The target is a DUF465 domain-containing protein from Alphaproteobacteria.

Target sequence: MTHISQDLHNAFPDDEAVLRQLKAEDRHFQTLSARFDELDEEVLRIEAGTEPASDIRLEEIKKHRLALLDEIAACVAAAKTAA

Starting minibinder: MSVIEYLERRLPGYSGRRLTLIYMQYRNERRRAARRHGHHHHEEEDFEEVERYVRRKLRRYEQ

Backbone model:
Amino acid sequence: MTHISQDLHNAFPDDEAVLRQLKAEDRHFQTLSARFDELDEEVLRIEAGTEPASDIRLEEIKKHRLALLDEIAACVAAAKTAA
Amino acid sequence: MSVIEYLERRLPGYSGRRLTLIYMQYRNERRRAARRHGHHHHEEEDFEEVERYVRRKLRRYEQ
């Protein structure tokens, strides 16, 4: 899977070109975005009711997703200042 | 003013991207609740309710 999730696009509405560049060229971003996507898809399955999980587990996943967003934001910021 | 602009004004010590992601969680939870109840929900967003939700999640996630 090489897609950037819709949630990442929504969190970075003015940075689509930077996200596309990072996805193509930056290994660290590729790792972070893949993990973000995995957590995002797990949240979708839990909330749709197709994967069982406790409320505590779901909150832990959302917390981890937010932490990944912070790391991705750092990648985006660095790419914008290197230009 | 938009909800995100409202949140940024009320919570200036937090990044706008964190606020945005948590707000999207709120919206998703509201949409799911509305679907379970047969979709009668066209009310305007209550900025104070959104702020309470976001503050609660920020506390939960920061620790």
């Amino acid at each position: 899977m090489t897609h950037i999730s819709q949630d990442l696009h929504n969190a970075f509405p003015d940075d689509e070109a930077v996200l596309r560049q990072l996805k193509a060229e930056d290994r660290h971003f590729q790792t972070l975005s893949a993990r973000f996507d995995e957590l995002d898809e797990e949240v979708l399955r839990i909330e749709a009711g197709t994967e069982p999980a406790s409320d505590i587990r779901l909150e832990e996943i959302k917390k981890h997703r937010l932490a990944l967003l912070d790391e991705i934001a750092a990648c985006v910021a660095a790419a914008k200042t290197a230009a | 003013m938009s909800v995100i602009e409202y949140l940024e004004r009320r919570l200036p010590g937090y990044s706008g991207r964190r606020l945005t992601l948590i707000y999207m969680q709120y919206r998703n939870e509201r949409r799911r609740a509305a679907r379970r109840h047969g979709h009668h929900h066209h009310e305007e967003e209550d900025f104070e309710e959104v702020e309470r939700y976001v503050r609660r999640k920020l506390r939960r996630y920061e620790q």

All structures and binding changes here are computed predictions, not laboratory measurements.

In the starting binder, Arg17 rests against the target's Phe12 and Ala73, while Arg32 touches Glu47 and hydrogen-bonds to its backbone. Which way does R17V+R32I, in the binder's second helix, shift affinity?

Upward; predicted affinity rises, and both mutations carry forward. Val17 meets Phe12 and Leu69, and Ile32 stays against Glu47 without the hydrogen bond. Valine may suit that nonpolar target patch better than charged arginine, but neither mutation can be credited alone.

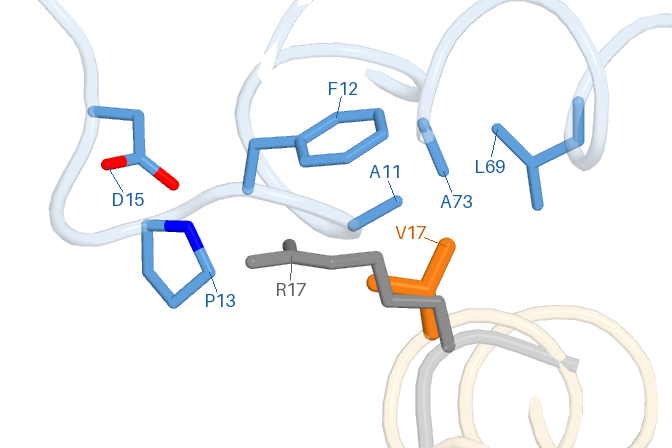
R17V near the target's Phe12, Leu69 and Ala73, with the old side chain gray, the new one orange and target residues blue. Each close-up shows one of several predicted models, with close polar atoms joined by dashes; the discussion ignores those that don't recur across predictions.

The binder's Arg18 lies against the target's Leu66 and forms a salt bridge with Asp70; its Gln25 touches Lys62 and hydrogen-bonds to Arg65. Is binding gained or reduced with R18F+Q25S?

Reduced, and sharply, in the prediction. No reliable bound arrangement emerges. Phenylalanine removes a charge and serine shortens a polar side chain, so either could contribute.

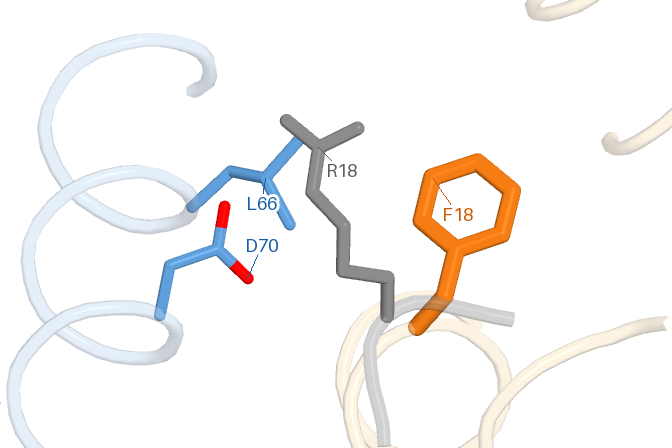
R18F beside the target's Leu66 and Asp70.

The binder's Ile22 grazes the target's Leu66. Its Tyr61, in the third helix, lies against Glu59, Lys62, Lys63 and Leu66 and hydrogen-bonds to Glu59. Does the I22M+Y61W variant hold the target as well as before?

No, it is predicted to hold far less well. Met22 still only grazes Leu66, while Trp61 keeps most of tyrosine's contacts and adds a backbone hydrogen bond to Lys63. These contacts do not explain so large a loss.

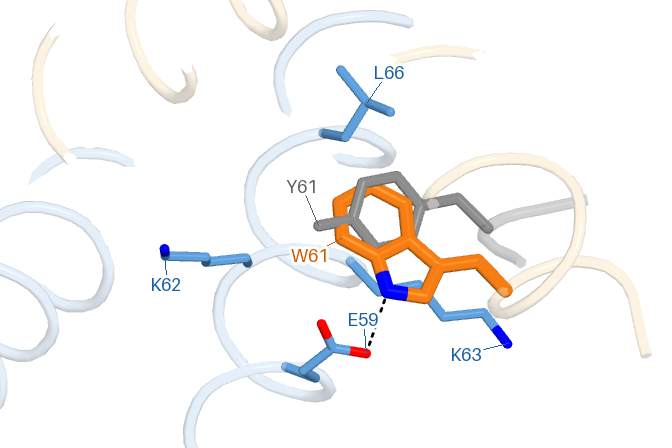
Y61W among the target's Glu59, Lys62, Lys63 and Leu66.

R18I replaces the binder arginine that touches the target's Leu66 and pairs with Asp70. True or false: relative to the best design so far, it would favor binding?

False; it is predicted to disfavor binding strongly, leaving the binder's placement uncertain. Isoleucine cannot pair with Asp70, though that alone may not account for the drop.

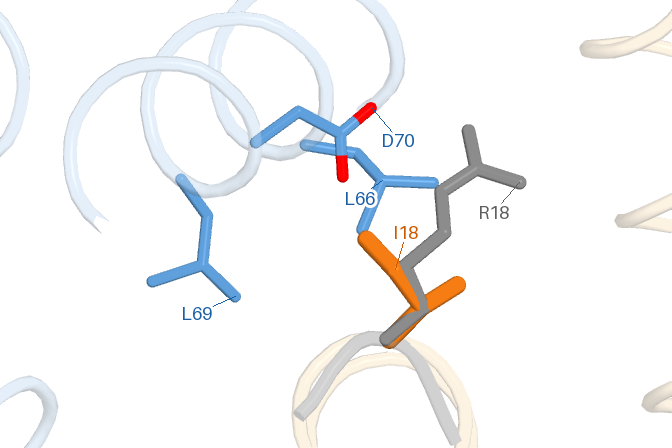
R18I laid onto the earlier design's pose, near the target's Leu66, Leu69 and Asp70.

The binder's Met24 touches the target's Asn10, and its Gln25 contacts Lys62 and Arg65. In which direction does M24K+Q25S move affinity?

Downward; computed affinity falls steeply. Lys24 forms salt bridges with the target's Asp7 and Asp40 but sits near positive Arg65. Ser25 keeps the hydrogen bond to Arg65 and loses Lys62, while the binder's Leu21 gains contact with Arg65. Repulsion or lost packing may outweigh the new charge pairs.

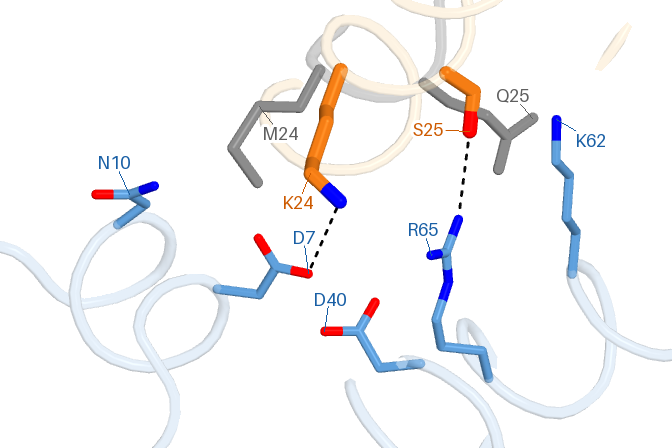
M24K+Q25S with the target's Asp7, Asn10, Asp40, Lys62 and Arg65.

R18A trims the binder side chain spanning the target's Leu66 and Asp70 to a methyl group. Is binding gained or reduced?

Predicted binding is greatly reduced, and the complex cannot be modelled with confidence. Alanine is probably too small to preserve either contact.

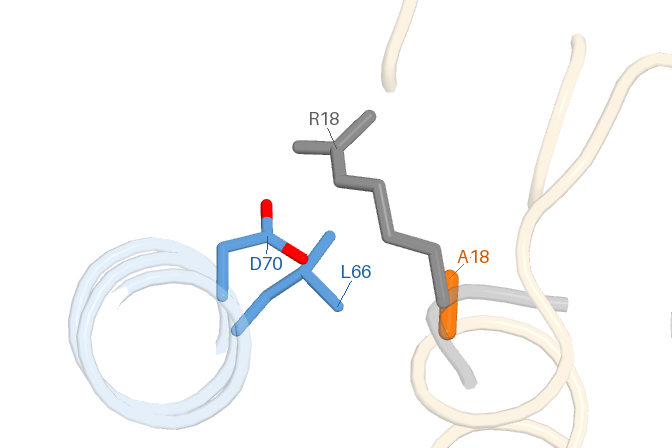
R18A next to the target's Leu66 and Asp70.

The binder's Arg18 contacts the target's Leu66 and Asp70, and its Ile32 touches Glu47. Does R18V+I32L hold on as well as before?

Yes, about as well in the prediction, though it is not carried forward. Val18 keeps Leu66 without the salt bridge, Leu32 keeps Glu47, and the binder's Leu21 gains the target's Arg65. The salt bridge thus seems dispensable here, but the contacts do not reveal why valine is tolerated when isoleucine is not.

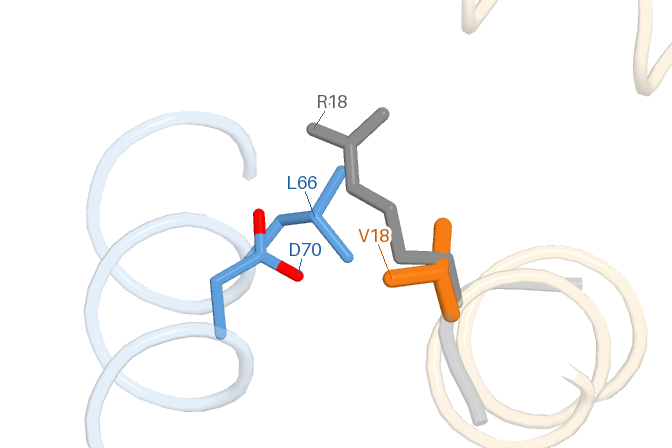
R18V alongside the target's Leu66 and Asp70.

The binder's Leu21 nestles against the target's Leu66 and Leu69, a helical turn from Arg18, which meets Leu66 and Asp70. True or false: R18K+L21I would favor binding?

False; modelled binding is much weaker. Lys18 pairs with Asp70 but leaves Leu66, and Ile21 touches the target's Ala11 as well as both leucines. Keeping charge and nonpolar character is apparently not enough, perhaps because side-chain shape matters around Leu66.

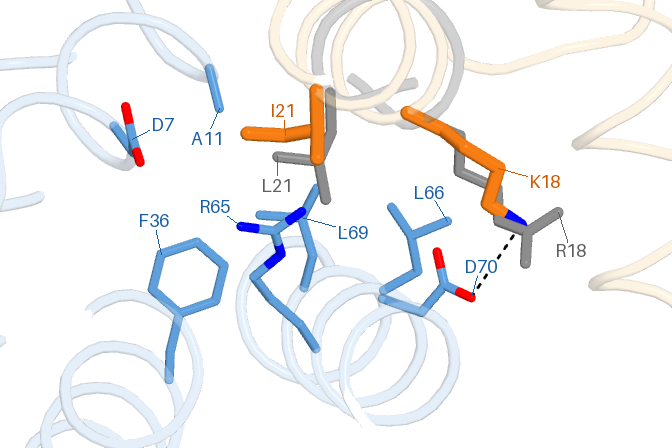
R18K+L21I with target residues including Ala11, Leu66, Leu69 and Asp70.

The binder's Glu29 pairs with the target's Lys62 while lying near negative Glu47, and its Arg60 touches Glu59. Which way does E29W+R60D shift affinity?

Downward; affinity is expected to drop. Trp29 finds no lasting partner, and Asp60 only brushes the target's Lys63. Losing the salt bridge and the Glu59 contact may cost more than easing the repulsion saves.

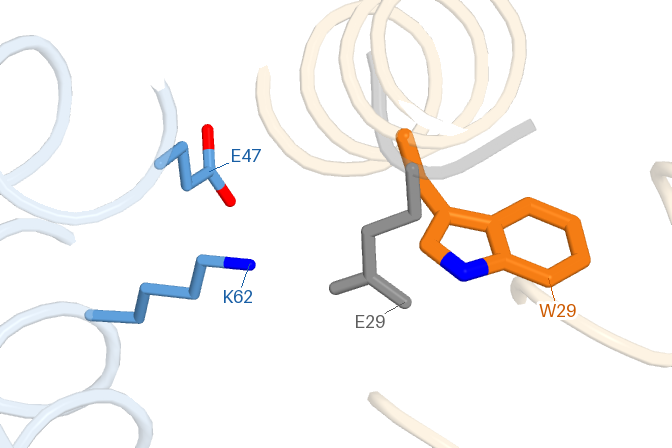
E29W near the target's Glu47 and Lys62.

The binder's Tyr61 hydrogen-bonds to the target's Glu59 and also lies against Lys62, Lys63 and Leu66. Is binding gained or reduced with Y61E?

Reduced, by a wide predicted margin, with no dependable placement of the binder. Although the lysines are positive, their hydrocarbon stems and Leu66 probably suit a ring, and Glu59 could repel an acid.

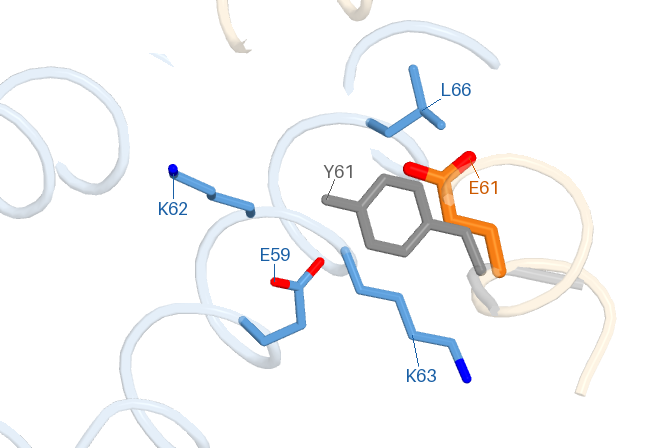
Y61E laid onto the earlier design's pose, among the target's Glu59, Lys62, Lys63 and Leu66.

E29D+Y61W changes the binder glutamate paired with the target's Lys62 and the tyrosine lying against Glu59, Lys62, Lys63 and Leu66. Does this variant hold on as well as before?

No, its predicted hold is far weaker and its position uncertain. Aspartate may fall short of Lys62, and tryptophan may fit poorly. Both variants containing Trp61 fare badly, but neither isolates it.

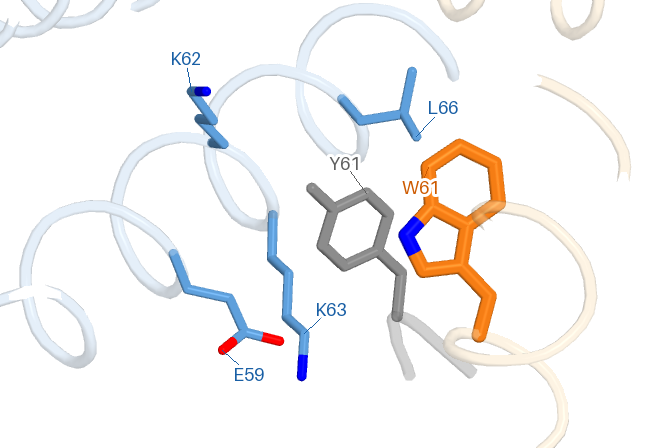
Y61W beside the target's Glu59, Lys62, Lys63 and Leu66.

The binder's terminal residue, Gln63, makes a backbone hydrogen bond to the target's Lys63. True or false: Q63Y would favor binding?

False; it is expected to disfavor binding. Tyr63 scarcely reaches Lys63, and the hydrogen bond is gone. A bulky ring may shift the chain's end, disturbing even a backbone contact.

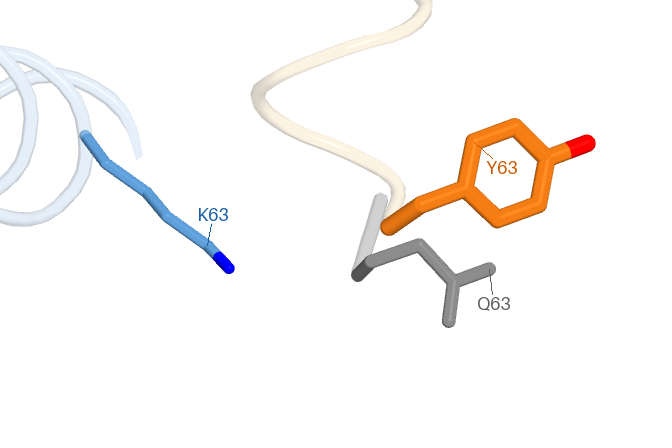
Q63Y near the target's Lys63.

The binder's Ile32 leans on the target's Glu47. In which direction does I32L alone move affinity?

Neither; predicted affinity is about unchanged, and Ile32 stays. Leu32 makes the same contact, suggesting that either nonpolar shape can cover the glutamate's stem.

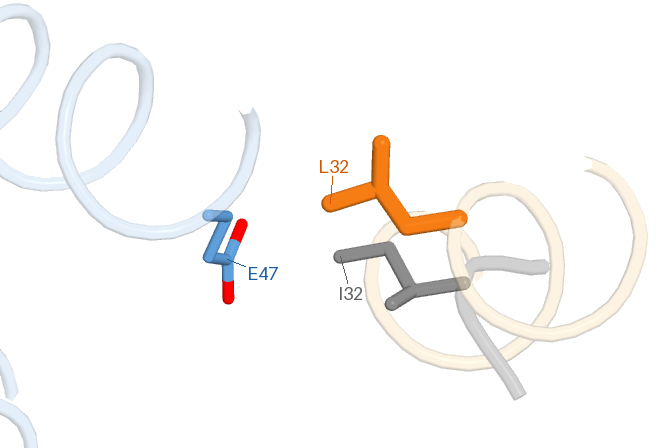
I32L beside the target's Glu47.

The binder's Val17 touches the target's Phe12 and Leu69. Is binding gained or reduced with V17W?

Gained, in the prediction, making this the best design so far. Trp17 keeps both contacts, adds the target's Ala11 and Ala73, and hydrogen-bonds to Asp70. The binder's Thr20 and Leu21 also gain contacts with Asn10 and Arg65, respectively. The broad ring probably covers the nonpolar patch more fully while offering its NH to the neighboring acid.

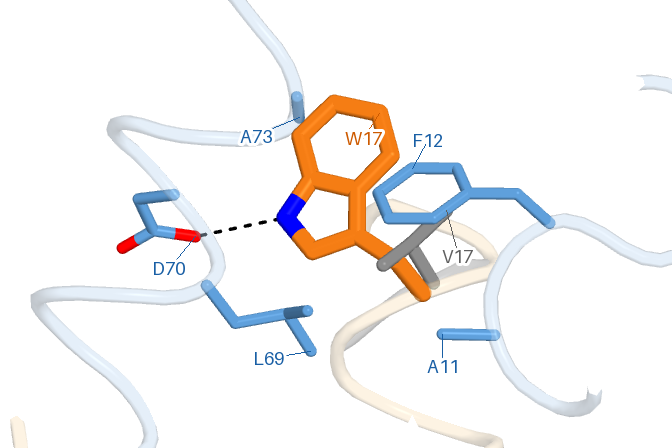
V17W with the target's Ala11, Phe12, Leu69, Asp70 and Ala73.

The binder's Arg60 now forms a salt bridge with the target's Glu59, and its Gln63 retains the backbone hydrogen bond to Lys63. Does R60P+Q63M hold on as well as the Trp17 design?

No, it is predicted to hold much less well, and no trustworthy complex results. Proline removes the charge and may disrupt the helix beside the binder's Tyr61, though methionine's share is unknown.

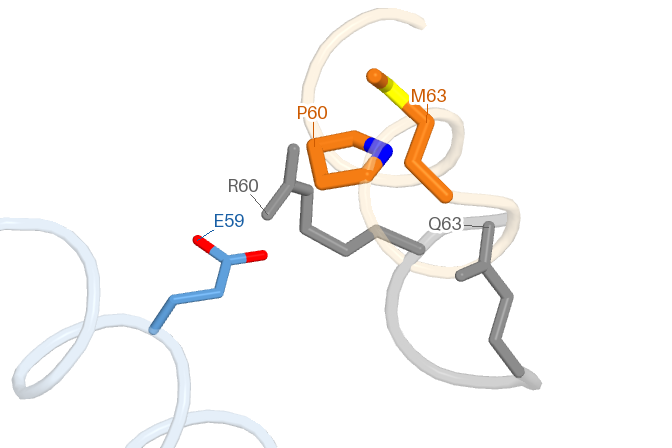
R60P+Q63M with the target's Glu59.

The binder's Leu21 sits among the target's Asp7, Phe36, Arg65, Leu66 and Leu69; its Gln25 touches Lys62 and hydrogen-bonds to Arg65. True or false: L21I+Q25I would favor binding?

False; computed binding falls sharply, with no clear docking position. Isoleucine branches close to the backbone and may fit leucine's site poorly, and at position 25 it offers no side-chain hydrogen bond. Either could be responsible.

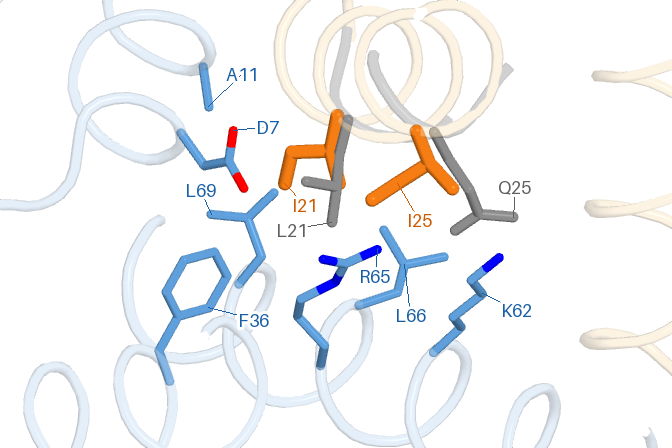
L21I+Q25I laid onto the earlier design's pose, near the target's Phe36, Lys62, Arg65, Leu66 and Leu69.

Y61D replaces the binder ring resting on the target's Glu59, Lys62, Lys63 and Leu66. Which way does affinity shift?

Downward; predicted affinity plunges, and the binder has no reliable placement. As with glutamate, the likely causes are lost ring packing and a negative charge near Glu59.

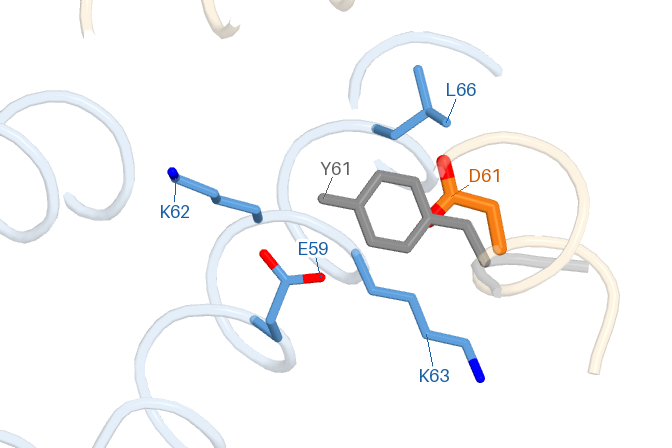
Y61D laid onto the earlier design's pose, among the target's Glu59, Lys62, Lys63 and Leu66.

The binder's Gln25 lies along the target's Lys62 and hydrogen-bonds to Arg65. Is binding gained or reduced with Q25E?

Reduced, according to the prediction. Glu25 keeps Lys62 and forms a salt bridge with Arg65, while the binder's Lys57 now lies near like-charged Lys62. That repulsion, or the cost of stripping water from an acid, may outweigh the new pairing.

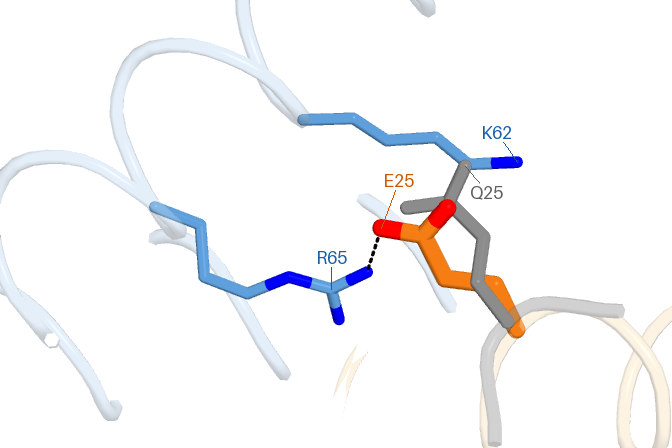
Q25E beside the target's Lys62 and Arg65.

The binder's Trp17 covers the target's Ala11, Phe12, Leu69 and Ala73 and hydrogen-bonds to Asp70, while its Gln25 meets Lys62 and Arg65. Does W17A+Q25E hold on as well as before?

No, its modelled hold is weaker. Ala17 loses Ala73 and Asp70, and Glu25 again pairs with Arg65. The binder's Lys57 loses its salt bridge to the target's Glu59, and its Glu29 is no longer close to Glu47. Since Q25E alone also lowers predicted binding, alanine's share is unclear.

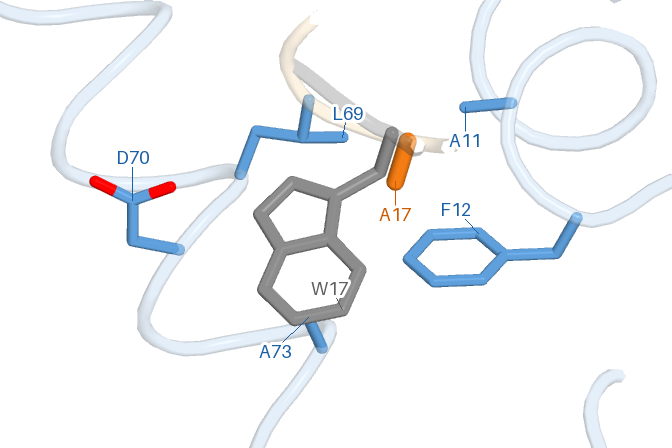
W17A with the target's Ala11, Phe12, Leu69, Asp70 and Ala73.

The best design overall carries R17W+R32I relative to the start. It is predicted to bind far better, with a confidently modelled interface.

Final sequence: MSVIEYLERRLPGYSGWRLTLIYMQYRNERRIAARRHGHHHHEEEDFEEVERYVRRKLRRYEQ

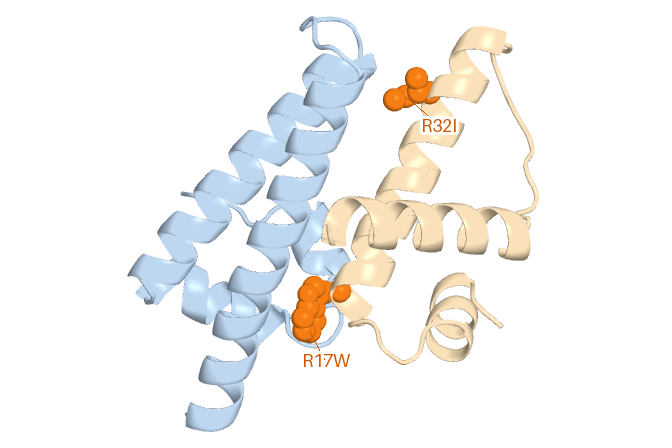
The final complex, with the target pale blue, the binder pale orange and side chains that differ from the start as orange spheres.

The predictions favor a binder whose second helix covers the target's nonpolar surface around Phe12, Leu66 and Leu69. Among the residues tried, that means tryptophan at binder position 17, leucine at 21 and a neutral glutamine at 25 to reach the target's Arg65. Arginine at 18 serves both Leu66 and Asp70, although valine is tolerated alongside I32L. Position 32 accepts isoleucine or leucine against Glu47. On the third helix, they favor Tyr61 against the target's Lys62, Lys63 and Leu66. The best design also retains the binder's Glu29 opposite Lys62, Lys57 and Arg60 opposite Glu59, and Gln63 at its end.

The predictions disfavor alanine or isoleucine at binder position 18, glutamate at 25, acids at 61 and tyrosine at 63. Ile21, Lys24, Ser25, Pro60 and Trp61 are also suspect in the binder, though each is seen only with another mutation. On this target, preserving close packing appears more useful than adding salt bridges.